User: The target is a DUF1476 domain-containing protein from an unclassified Rhizobium.

Target sequence: MPPHTAALRREPADDVDNDNIRARRNALMAHWAAERLALSAWEIAAYAEMLHAVDHEEPGDADVLRQLKADFAERGVAIDERELESALRTCHKQALRETWCTD

Starting antibody Fv: VH: QVQLQESGPGLVAPSQSLSITCTVSGFSRTFSLENWVRQPPGKGLEWLGMIRSSGRTTYNSALKSRLSISKDNSKSQVFLKMNSLHTDDTARYYCARYTLKNYFYWGQGTTVTVSS VL: DIVLTQSPASLSASVGETVTITCRASGNVDNDLAWYQQKQGKSPQLLVYYASKLADGVPSRFSGSGSGTQYSLKINSLQPDDFGSYYCQHNDDDRFTFGGGTKLEIK

Backbone model:
Amino acid sequence: MPPHTAALRREPADDVDNDNIRARRNALMAHWAAERLALSAWEIAAYAEMLHAVDHEEPGDADVLRQLKADFAERGVAIDERELESALRTCHKQALRETWCTD
Amino acid sequence: QVQLQESGPGLVAPSQSLSITCTVSGFSRTFSLENWVRQPPGKGLEWLGMIRSSGRTTYNSALKSRLSISKDNSKSQVFLKMNSLHTDDTARYYCARYTLKNYFYWGQGTTVTVSS
Amino acid sequence: DIVLTQSPASLSASVGETVTITCRASGNVDNDLAWYQQKQGKSPQLLVYYASKLADGVPSRFSGSGSGTQYSLKINSLQPDDFGSYYCQHNDDDRFTFGGGTKLEIK
Repeated sequence: MPPHTAALRREPADDVDNDNIRARRNALMAHWAAERLALSAWEIAAYAEMLHAVDHEEPGDADVLRQLKADFAERGVAIDERELESALRTCHKQALRETWCTD
Repeated sequence: QVQLQESGPGLVAPSQSLSITCTVSGFSRTFSLENWVRQPPGKGLEWLGMIRSSGRTTYNSALKSRLSISKDNSKSQVFLKMNSLHTDDTARYYCARYTLKNYFYWGQGTTVTVSS
Repeated sequence: DIVLTQSPASLSASVGETVTITCRASGNVDNDLAWYQQKQGKSPQLLVYYASKLADGVPSRFSGSGSGTQYSLKINSLQPDDFGSYYCQHNDDDRFTFGGGTKLEIK
């Protein structure tokens, strides 16, 4: 249902919708990270798949953030954890907008 | 530090199938892609295929019809299966990780001999 | 698909000599090229990545160079431990390929 009205709820964020939103968030985060890690196009797709698999390992975002921190360190790109957290929140907000936006 | 250990059958008859297991041990949190590479005696390295976190695979196009790569994340294992073996499939088989530094990290390899 | 052609296939040299091994790509690989050393009976070991970056622990007498379709591995002042086989490697998207190898033998 279009998220235009006062009757709009967070019901699109039930079990299936939450997983779809997180999959989109993780794809957006993979693109954000890829720019900074200089990943090629095929690597971005593989990275997004990996981030989503990591996200399913335990509740919350801790695994995803640890993965990103390790990968930035491995590639030799300086990043602080605060910046990763901020980027992930921004990607999550964008995934929510994209899920609820009518075309 | 991550370690890769291949385990295979040693000797296999022609026309049969080859199954090799790569066990990944040690701590690794970095992005990597699991690959299989083989080397016939006295010859060069031949890439066989890759498997992604999702389970999607990419194969050497010349061998694609005979290859299957799979994984069991709960056991940290990657599997190679090759059907319809020929004596030319005699080789040392390696599992190898492709890392964010854009190169392979290799296991020690396991030798498979295809012979009657 | 990108094909990597190494030359020479075999090379004999003496300790102390300088040798150069080449890897020609059938198309531009944009410096996405690695070199491995394989000693007899052992797994390949990384020497150079991204065409010219030395891997950790590799002696500075090894160097990689090149661009586009032409790449080289140079070994100055050959040591006894340098004899073995050398391979270049590239990935074109999600497909990986190796050169045919160069066997470096003691003269």

Every effect on binding described here, like every structure, is computed rather than measured.

Numbering each chain sequentially, the first round swaps heavy-chain Tyr98 to Phe and light-chain Asp32 to Glu. What happens?

Reply: Tyr98 grazes the target's Glu43, while Asp32 has no steady partner. The pair is expected to reduce affinity sharply. No reliable pose emerges, and the sparse original contacts don't explain the loss.

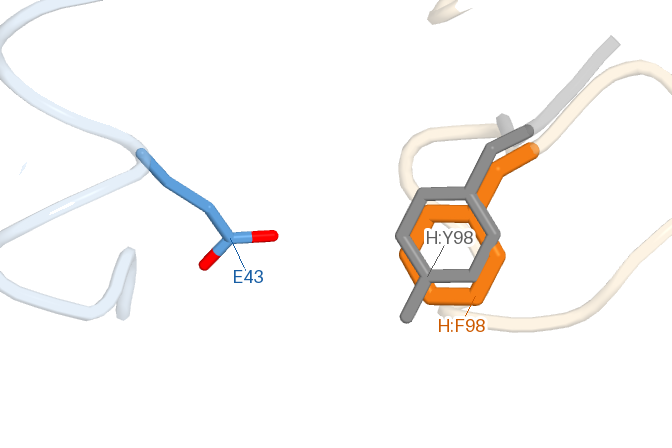
Heavy-chain Tyr98 to Phe near target Glu43, with the old side chain gray, the new one orange and the target's residues blue. Throughout, dashed lines are the polar contacts of just the one model drawn; some don't hold up in repeat predictions, and the text doesn't count them.

User: What about heavy-chain Phe31 to Tyr with light-chain Asp93 to Pro?

Reply: Phe31 nestles against target Ala46, Tyr47 and Met50, and its backbone hydrogen-bonds to Asp71. Asp93 touches target Trp42 and makes a backbone hydrogen bond with it. These swaps are expected to reduce affinity greatly, and the binder's placement becomes uncertain. The hydroxyl may suit that largely nonpolar patch poorly, or proline may distort the light-chain loop.

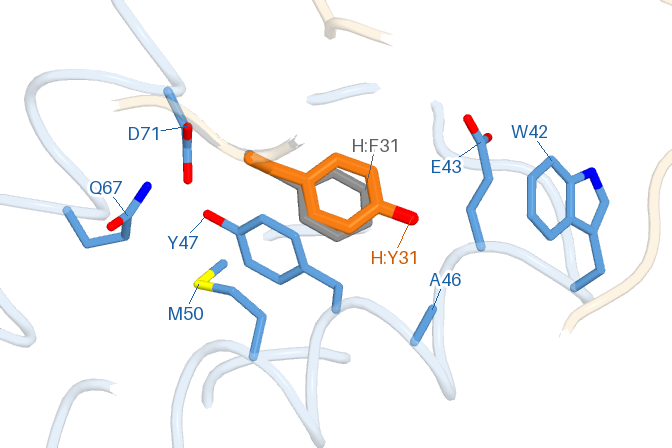
Heavy-chain Phe31 to Tyr among target Ala46, Tyr47, Met50 and Asp71.

User: And heavy-chain Arg52 to Tyr with Thr99 to Ser?

Reply: Arg52 rests on target Ala46 and forms a salt bridge with Glu49; Thr99 brushes target Glu74. This combination is expected to enhance affinity, so it becomes the template for further swaps. Tyr52 lies against target Trp42 and Ala46, while Ser99 still only brushes Glu74. Tyrosine's fit there may outweigh the lost salt bridge, though neither swap is tested alone.

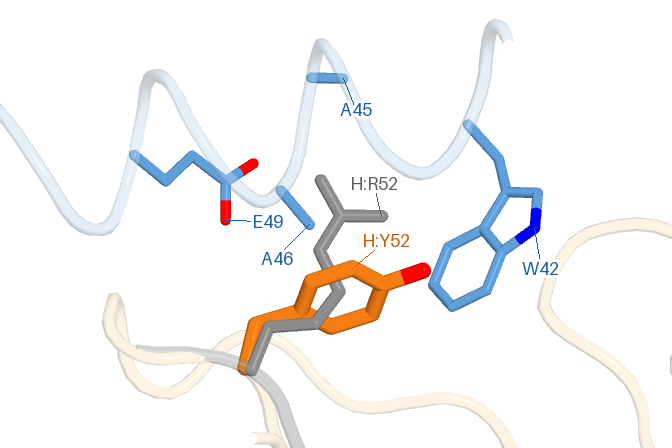
Heavy-chain Arg52 to Tyr beside target Trp42, Ala46 and Glu49.

User: How do heavy-chain Ser53 to Ile and Arg56 to Asn fare?

Reply: Ser53 touches target Met50, and Arg56 pairs with the charge of target Glu49. Against the new template, the swaps are expected to reduce affinity steeply. The binder sits differently: Ile53 meets target Asp61, Ala62, Leu65 and Glu85, and Asn56 hydrogen-bonds to target Arg82. Losing the remaining salt bridge to Glu49 may undermine the original pose.

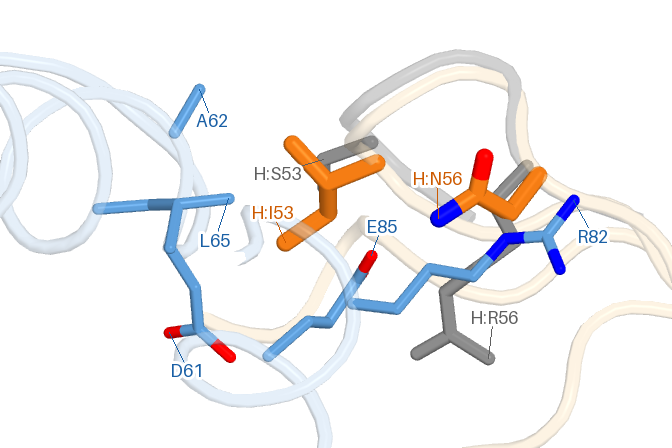
Heavy-chain Ser53 to Ile and Arg56 to Asn near target Asp61, Leu65 and Arg82, with the old binder overlaid on the new pose.

User: What of heavy-chain Arg29 to Gln, with Tyr52 back to Arg?

Reply: Arg29 lies along target Gln67, Ala70 and the like-charged Arg66, with a backbone hydrogen bond to Gln67. Tyr52 contacts target Trp42 and Ala46. The round is expected to reduce affinity markedly and yields no dependable pose. Giving up the tyrosine's packing may contribute.

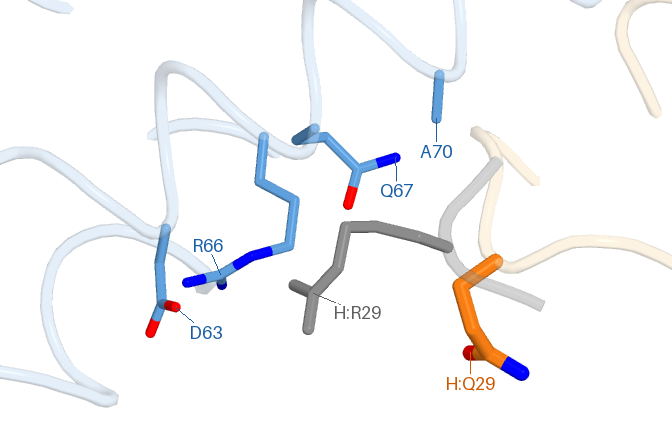
Heavy-chain Arg29 to Gln near target Arg66, Gln67 and Ala70.

User: Next is heavy-chain Ser54 to Asp with light-chain Asp93 to Phe.

Reply: Ser54 hydrogen-bonds to target Glu49, and Asp93 has its backbone bond to target Trp42. Replacing them is expected to reduce affinity severely. Asp54 puts a negative charge beside Glu49, which probably repels it. Phe93 touches Trp42 without the hydrogen bond, and heavy-chain Met50 loses contact with that tryptophan.

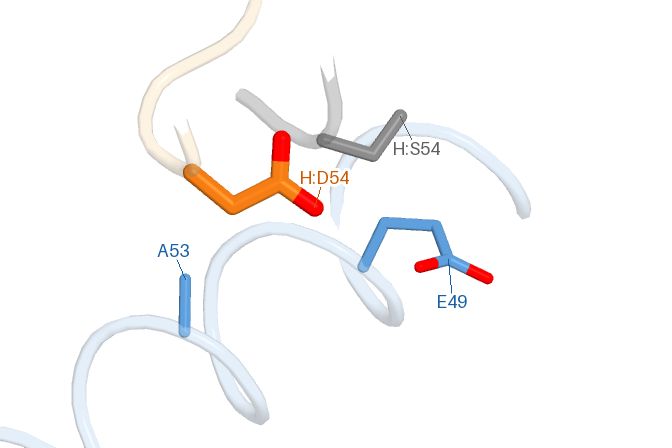
Heavy-chain Ser54 to Asp beside target Glu49 and Ala53.

User: And heavy-chain Thr30 to Glu with Met50 to Tyr?

Reply: Thr30 sits against target Ala70 and Glu74, and heavy-chain Met50 against target Trp42. Together the swaps are expected to reduce affinity greatly. With no trustworthy pose, repulsion from Glu74 and crowding at Trp42 are only possibilities.

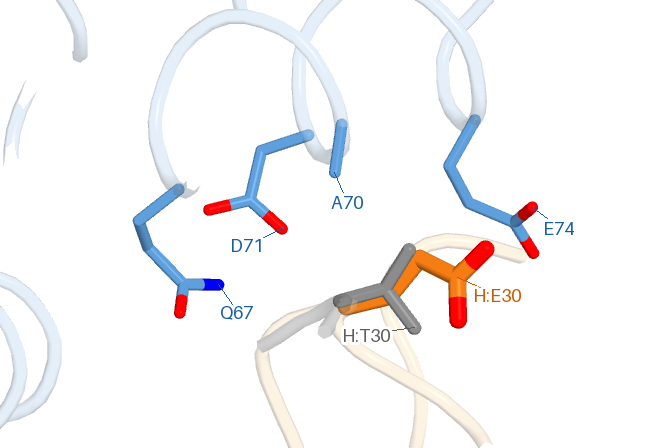
Heavy-chain Thr30 to Glu near target Ala70, Asp71 and Glu74.

User: What comes of heavy-chain Leu33 to Ile with Tyr98 to Phe?

Reply: In the template both touch target Trp42, and Tyr98 hydrogen-bonds to target Glu43. The pair is expected to enhance affinity, and both swaps join the template.

Ile33 stays on Trp42, and Phe98 leans on Glu43. Heavy-chain Thr30 gains contact with target Asp71 and a hydrogen bond to Glu74, while heavy-chain Leu100 settles against target Arg75. Trp42 loses its packing with heavy-chain Met50 and Tyr52 and its bond to light-chain Asp93. A closer fit around Glu74 may more than compensate. Since Phe98 is tolerated here, light-chain Glu32 becomes the likelier cause of the first round's loss, although the backgrounds differ.

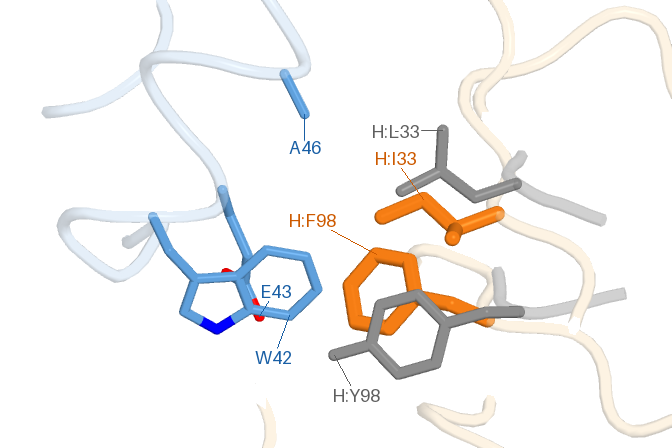
Heavy-chain Leu33 to Ile and Tyr98 to Phe beside target Trp42, Glu43 and Ala46.

User: How about heavy-chain Arg29 to Lys and Arg56 to Glu?

Reply: Arg29 now makes just its backbone bond to target Gln67, while Arg56 lies along target Glu49 in a salt bridge. The change is expected to reduce affinity sharply, leaving the pose unresolved. Reversing the charge beside Glu49 is the likelier cause, since lysine keeps position 29 positive.

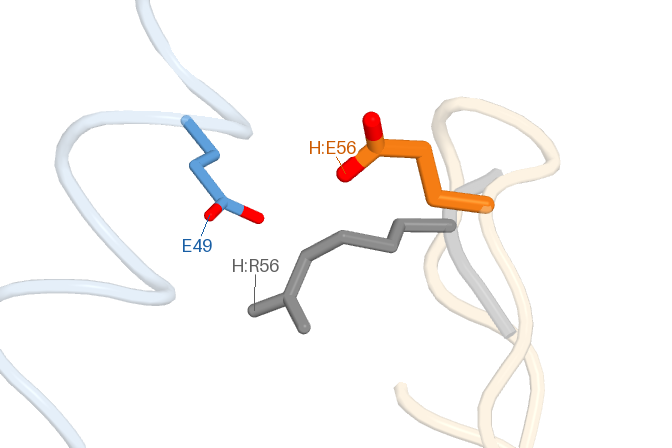
Heavy-chain Arg56 to Glu near target Glu49, with the variant overlaid on the earlier pose.

User: And heavy-chain Arg29 to Gln, with Phe98 back to Tyr?

Reply: Arg29 has that bond to target Gln67, and Phe98 touches target Glu43. This round is expected to reduce affinity. Yet Gln29 keeps the bond, and Tyr98 adds contact with target Trp42 and a hydrogen bond to Glu43, so the contacts don't account for the result.

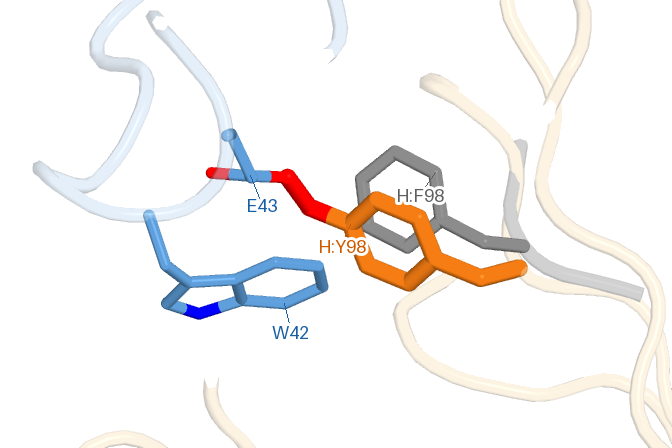
Heavy-chain Phe98 to Tyr beside target Trp42 and Glu43.

User: What about heavy-chain Arg29 to Ala with Arg56 to Tyr?

Reply: These arginines engage target Gln67 and Glu49, respectively. Removing both is expected to reduce affinity steeply, and no convincing complex is predicted. Tyrosine cannot replace the salt bridge, which may be the main cost.

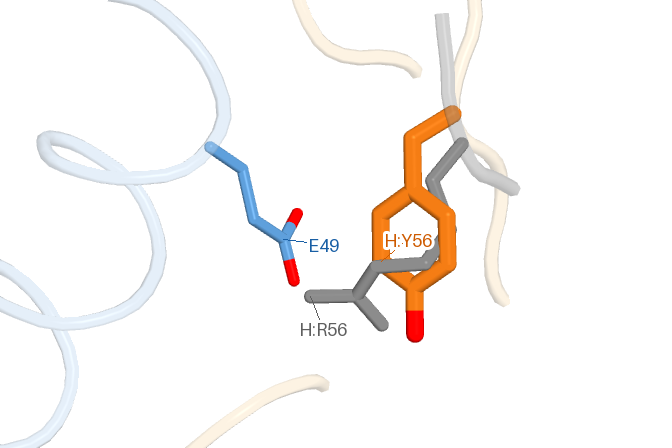
Heavy-chain Arg56 to Tyr near target Glu49, with the variant overlaid on the earlier pose.

User: Next come heavy-chain Ile33 to Met and Lys101 to Arg.

Reply: Ile33 touches target Trp42, and Lys101 touches target Glu74. The swaps are expected to reduce affinity. Met33 stays on Trp42, joined by light-chain Asp93 and Asp94, and Arg101 hydrogen-bonds to Glu74's backbone. However, heavy-chain Thr30 loses its contact with target Asp71 and its bond to Glu74, and heavy-chain Arg56 stops packing against target Glu49. Those losses may outweigh the gains.

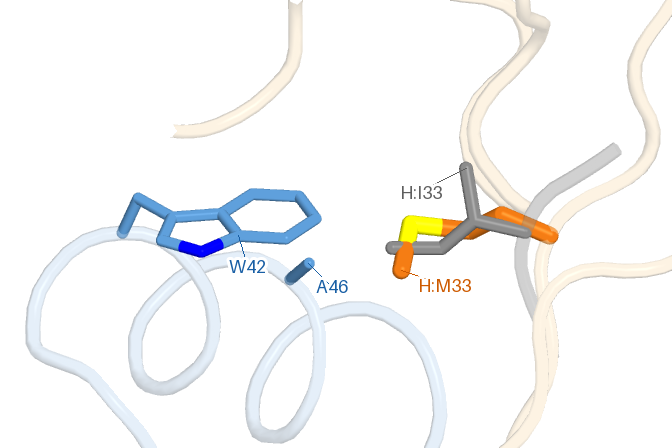
Heavy-chain Ile33 to Met beside target Trp42 and Ala46.

User: And heavy-chain Arg56 to His with Leu100 to Tyr?

Reply: Arg56 pairs with target Glu49. Leu100 fits against target Asp71, Glu74 and Arg75, with a backbone bond to Arg75. This pair is expected to reduce affinity greatly, and the binder cannot be placed reliably. Histidine, shorter and mostly neutral, probably serves Glu49 poorly, and tyrosine may overfill leucine's space.

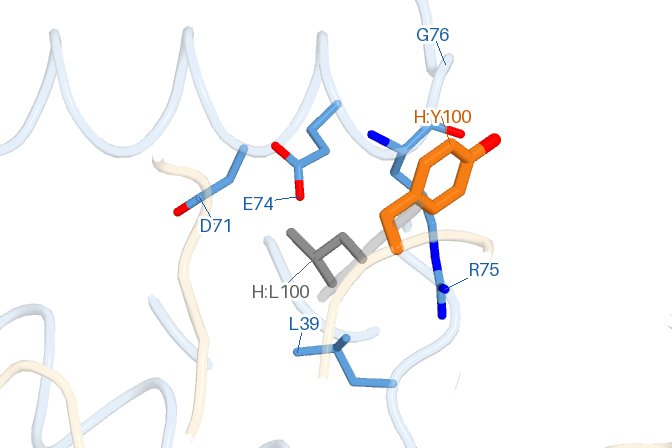
Heavy-chain Leu100 to Tyr near target Asp71, Glu74 and Arg75, with the variant overlaid on the earlier pose.

User: What follows from heavy-chain Tyr52 to Trp, with Ser99 back to Thr?

Reply: Tyr52 rests on target Ala46, and Ser99 grazes target Glu74. Exchanging them is expected to reduce affinity markedly. Thr99 still grazes Glu74, while Trp52 spans target Ala46 and Glu49, and heavy-chain Arg56 loses its packing on Glu49. The larger ring may intrude on the arginine.

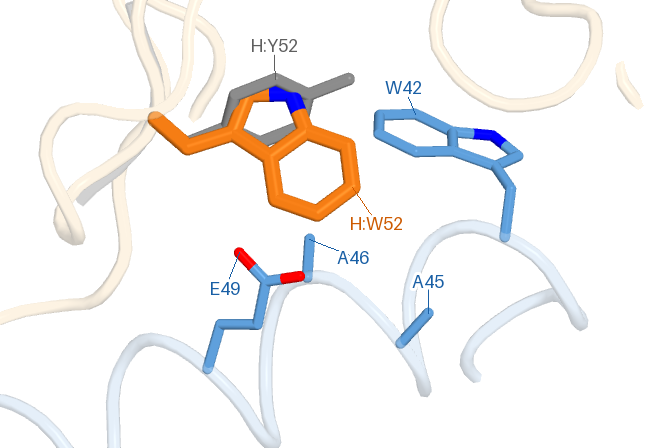
Heavy-chain Tyr52 to Trp beside target Trp42, Ala46 and Glu49.

User: How do heavy-chain Arg29 to Leu and Ser54 to Glu compare?

Reply: Arg29 has its backbone bond to target Gln67, and Ser54 hydrogen-bonds to target Glu49. The combination is expected to reduce affinity severely, with no clear pose. As with aspartate, an acid facing Glu49 is probably repelled.

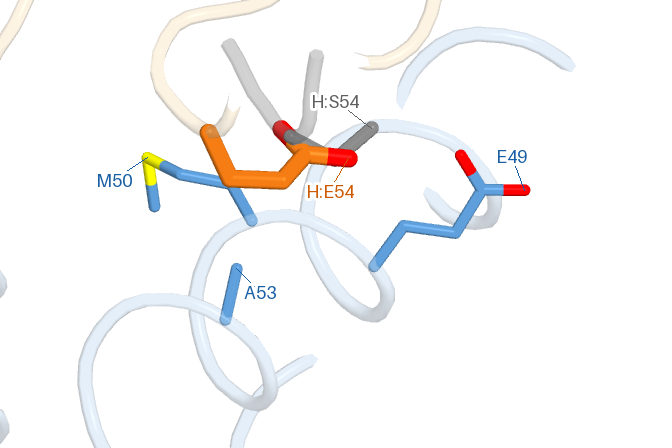
Heavy-chain Ser54 to Glu near target Glu49, Met50 and Ala53, with the variant overlaid on the earlier pose.

User: And heavy-chain Tyr52 to Met with Ser53 to Gly?

Reply: They touch target Ala46 and Met50, respectively. These swaps are expected to reduce affinity sharply. Met52 keeps its contact, but Gly53 has no stable partner. Light-chain Asp93 gains contact with target Trp42 as light-chain Asn91 loses it. Light-chain Tyr50's bond to target Glu43 disappears, as does heavy-chain Arg56's packing on target Glu49. A more flexible loop may loosen the wider interface.

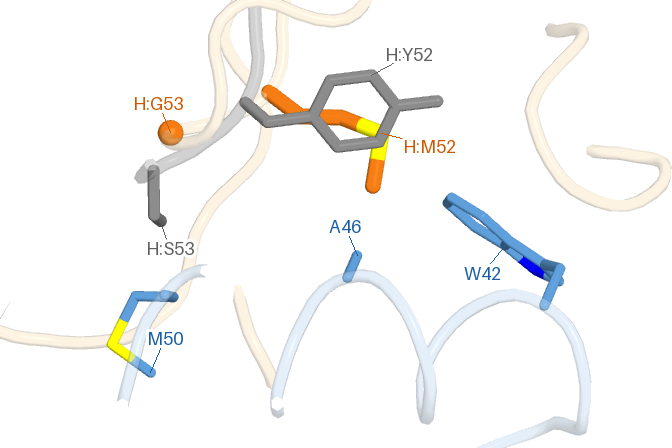
Heavy-chain Tyr52 to Met and Ser53 to Gly near target Trp42, Ala46 and Met50.

User: What about heavy-chain Tyr52 to Gln and Ser99 to Arg?

Reply: Tyr52 covers target Ala46, while Ser99 hardly reaches target Glu74. The round is expected to reduce affinity greatly. Gln52 only skims target Ala46 and Glu49, and Arg99 finds no lasting contact, so the ring's packing apparently goes unreplaced.

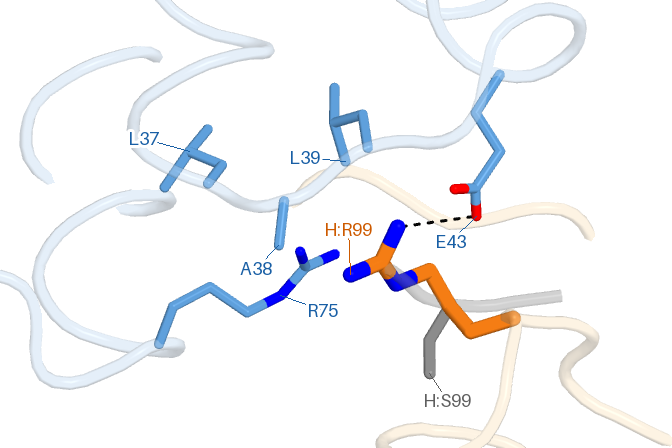
Heavy-chain Ser99 to Arg with target Leu39, Glu43 and Arg75, the old binder overlaid on the new pose.

User: And heavy-chain Ser53 to Tyr with Ser99 to Pro?

Reply: Ser53 touches target Met50, and Ser99 brushes target Glu74. The pair is expected to reduce affinity. Tyr53 spreads over target Met50, Ala53, Val54 and Glu57, hydrogen-bonding to Glu57, while Pro99 remains marginal. Heavy-chain Phe98 shifts from target Glu43 to Trp42, and heavy-chain Thr30 and Arg56 lose packing on target Asp71 and Glu49. Added bulk or proline's rigidity may disturb the existing fit.

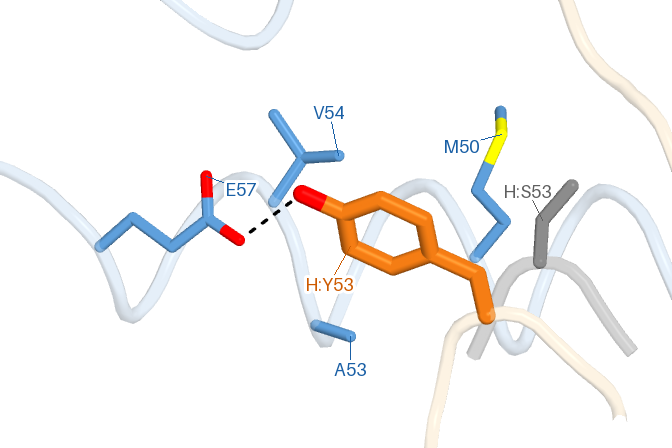
Heavy-chain Ser53 to Tyr beside target Met50, Ala53, Val54 and Glu57.

User: Which design comes out best, and what does this target want?

Reply: The best carries heavy-chain Leu33 to Ile, Arg52 to Tyr, Tyr98 to Phe and Thr99 to Ser. Together they are expected to enhance affinity greatly over the start, with a confidently predicted interface.

Final sequence: VH: QVQLQESGPGLVAPSQSLSITCTVSGFSRTFSIENWVRQPPGKGLEWLGMIYSSGRTTYNSALKSRLSISKDNSKSQVFLKMNSLHTDDTARYYCARFSLKNYFYWGQGTTVTVSS VL: DIVLTQSPASLSASVGETVTITCRASGNVDNDLAWYQQKQGKSPQLLVYYASKLADGVPSRFSGSGSGTQYSLKINSLQPDDFGSYYCQHNDDDRFTFGGGTKLEIK

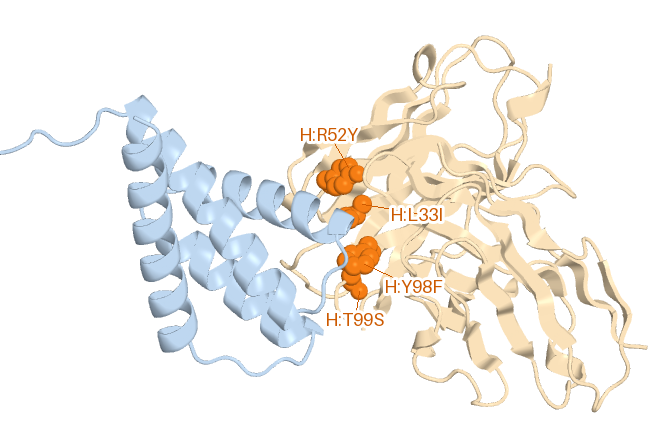
The final complex, with the target pale blue, the binder pale orange and the side chains that differ from the start as orange spheres.

On this mostly helical site, the predictions favor heavy-chain Phe31 against target Ala46, Tyr47 and Met50, supported by heavy-chain Ile33, Tyr52 and Phe98 packing on target Trp42, Ala46 and Glu43, respectively. At target Glu49, they favor a small hydrogen-bond donor and a long positive side chain, heavy-chain Ser54 and Arg56. Heavy-chain Thr30 and Leu100 provide compact side chains around target Asp71 and Glu74, while light-chain Asp32, Tyr50 and Asn91 meet target Ser40, Glu43 and Trp42.

They disfavor acids facing target Glu49, replacing heavy-chain Arg56 or Tyr52, and bulk that gains contacts at the expense of established ones. Because the swaps come in pairs, each single-position preference remains an inference.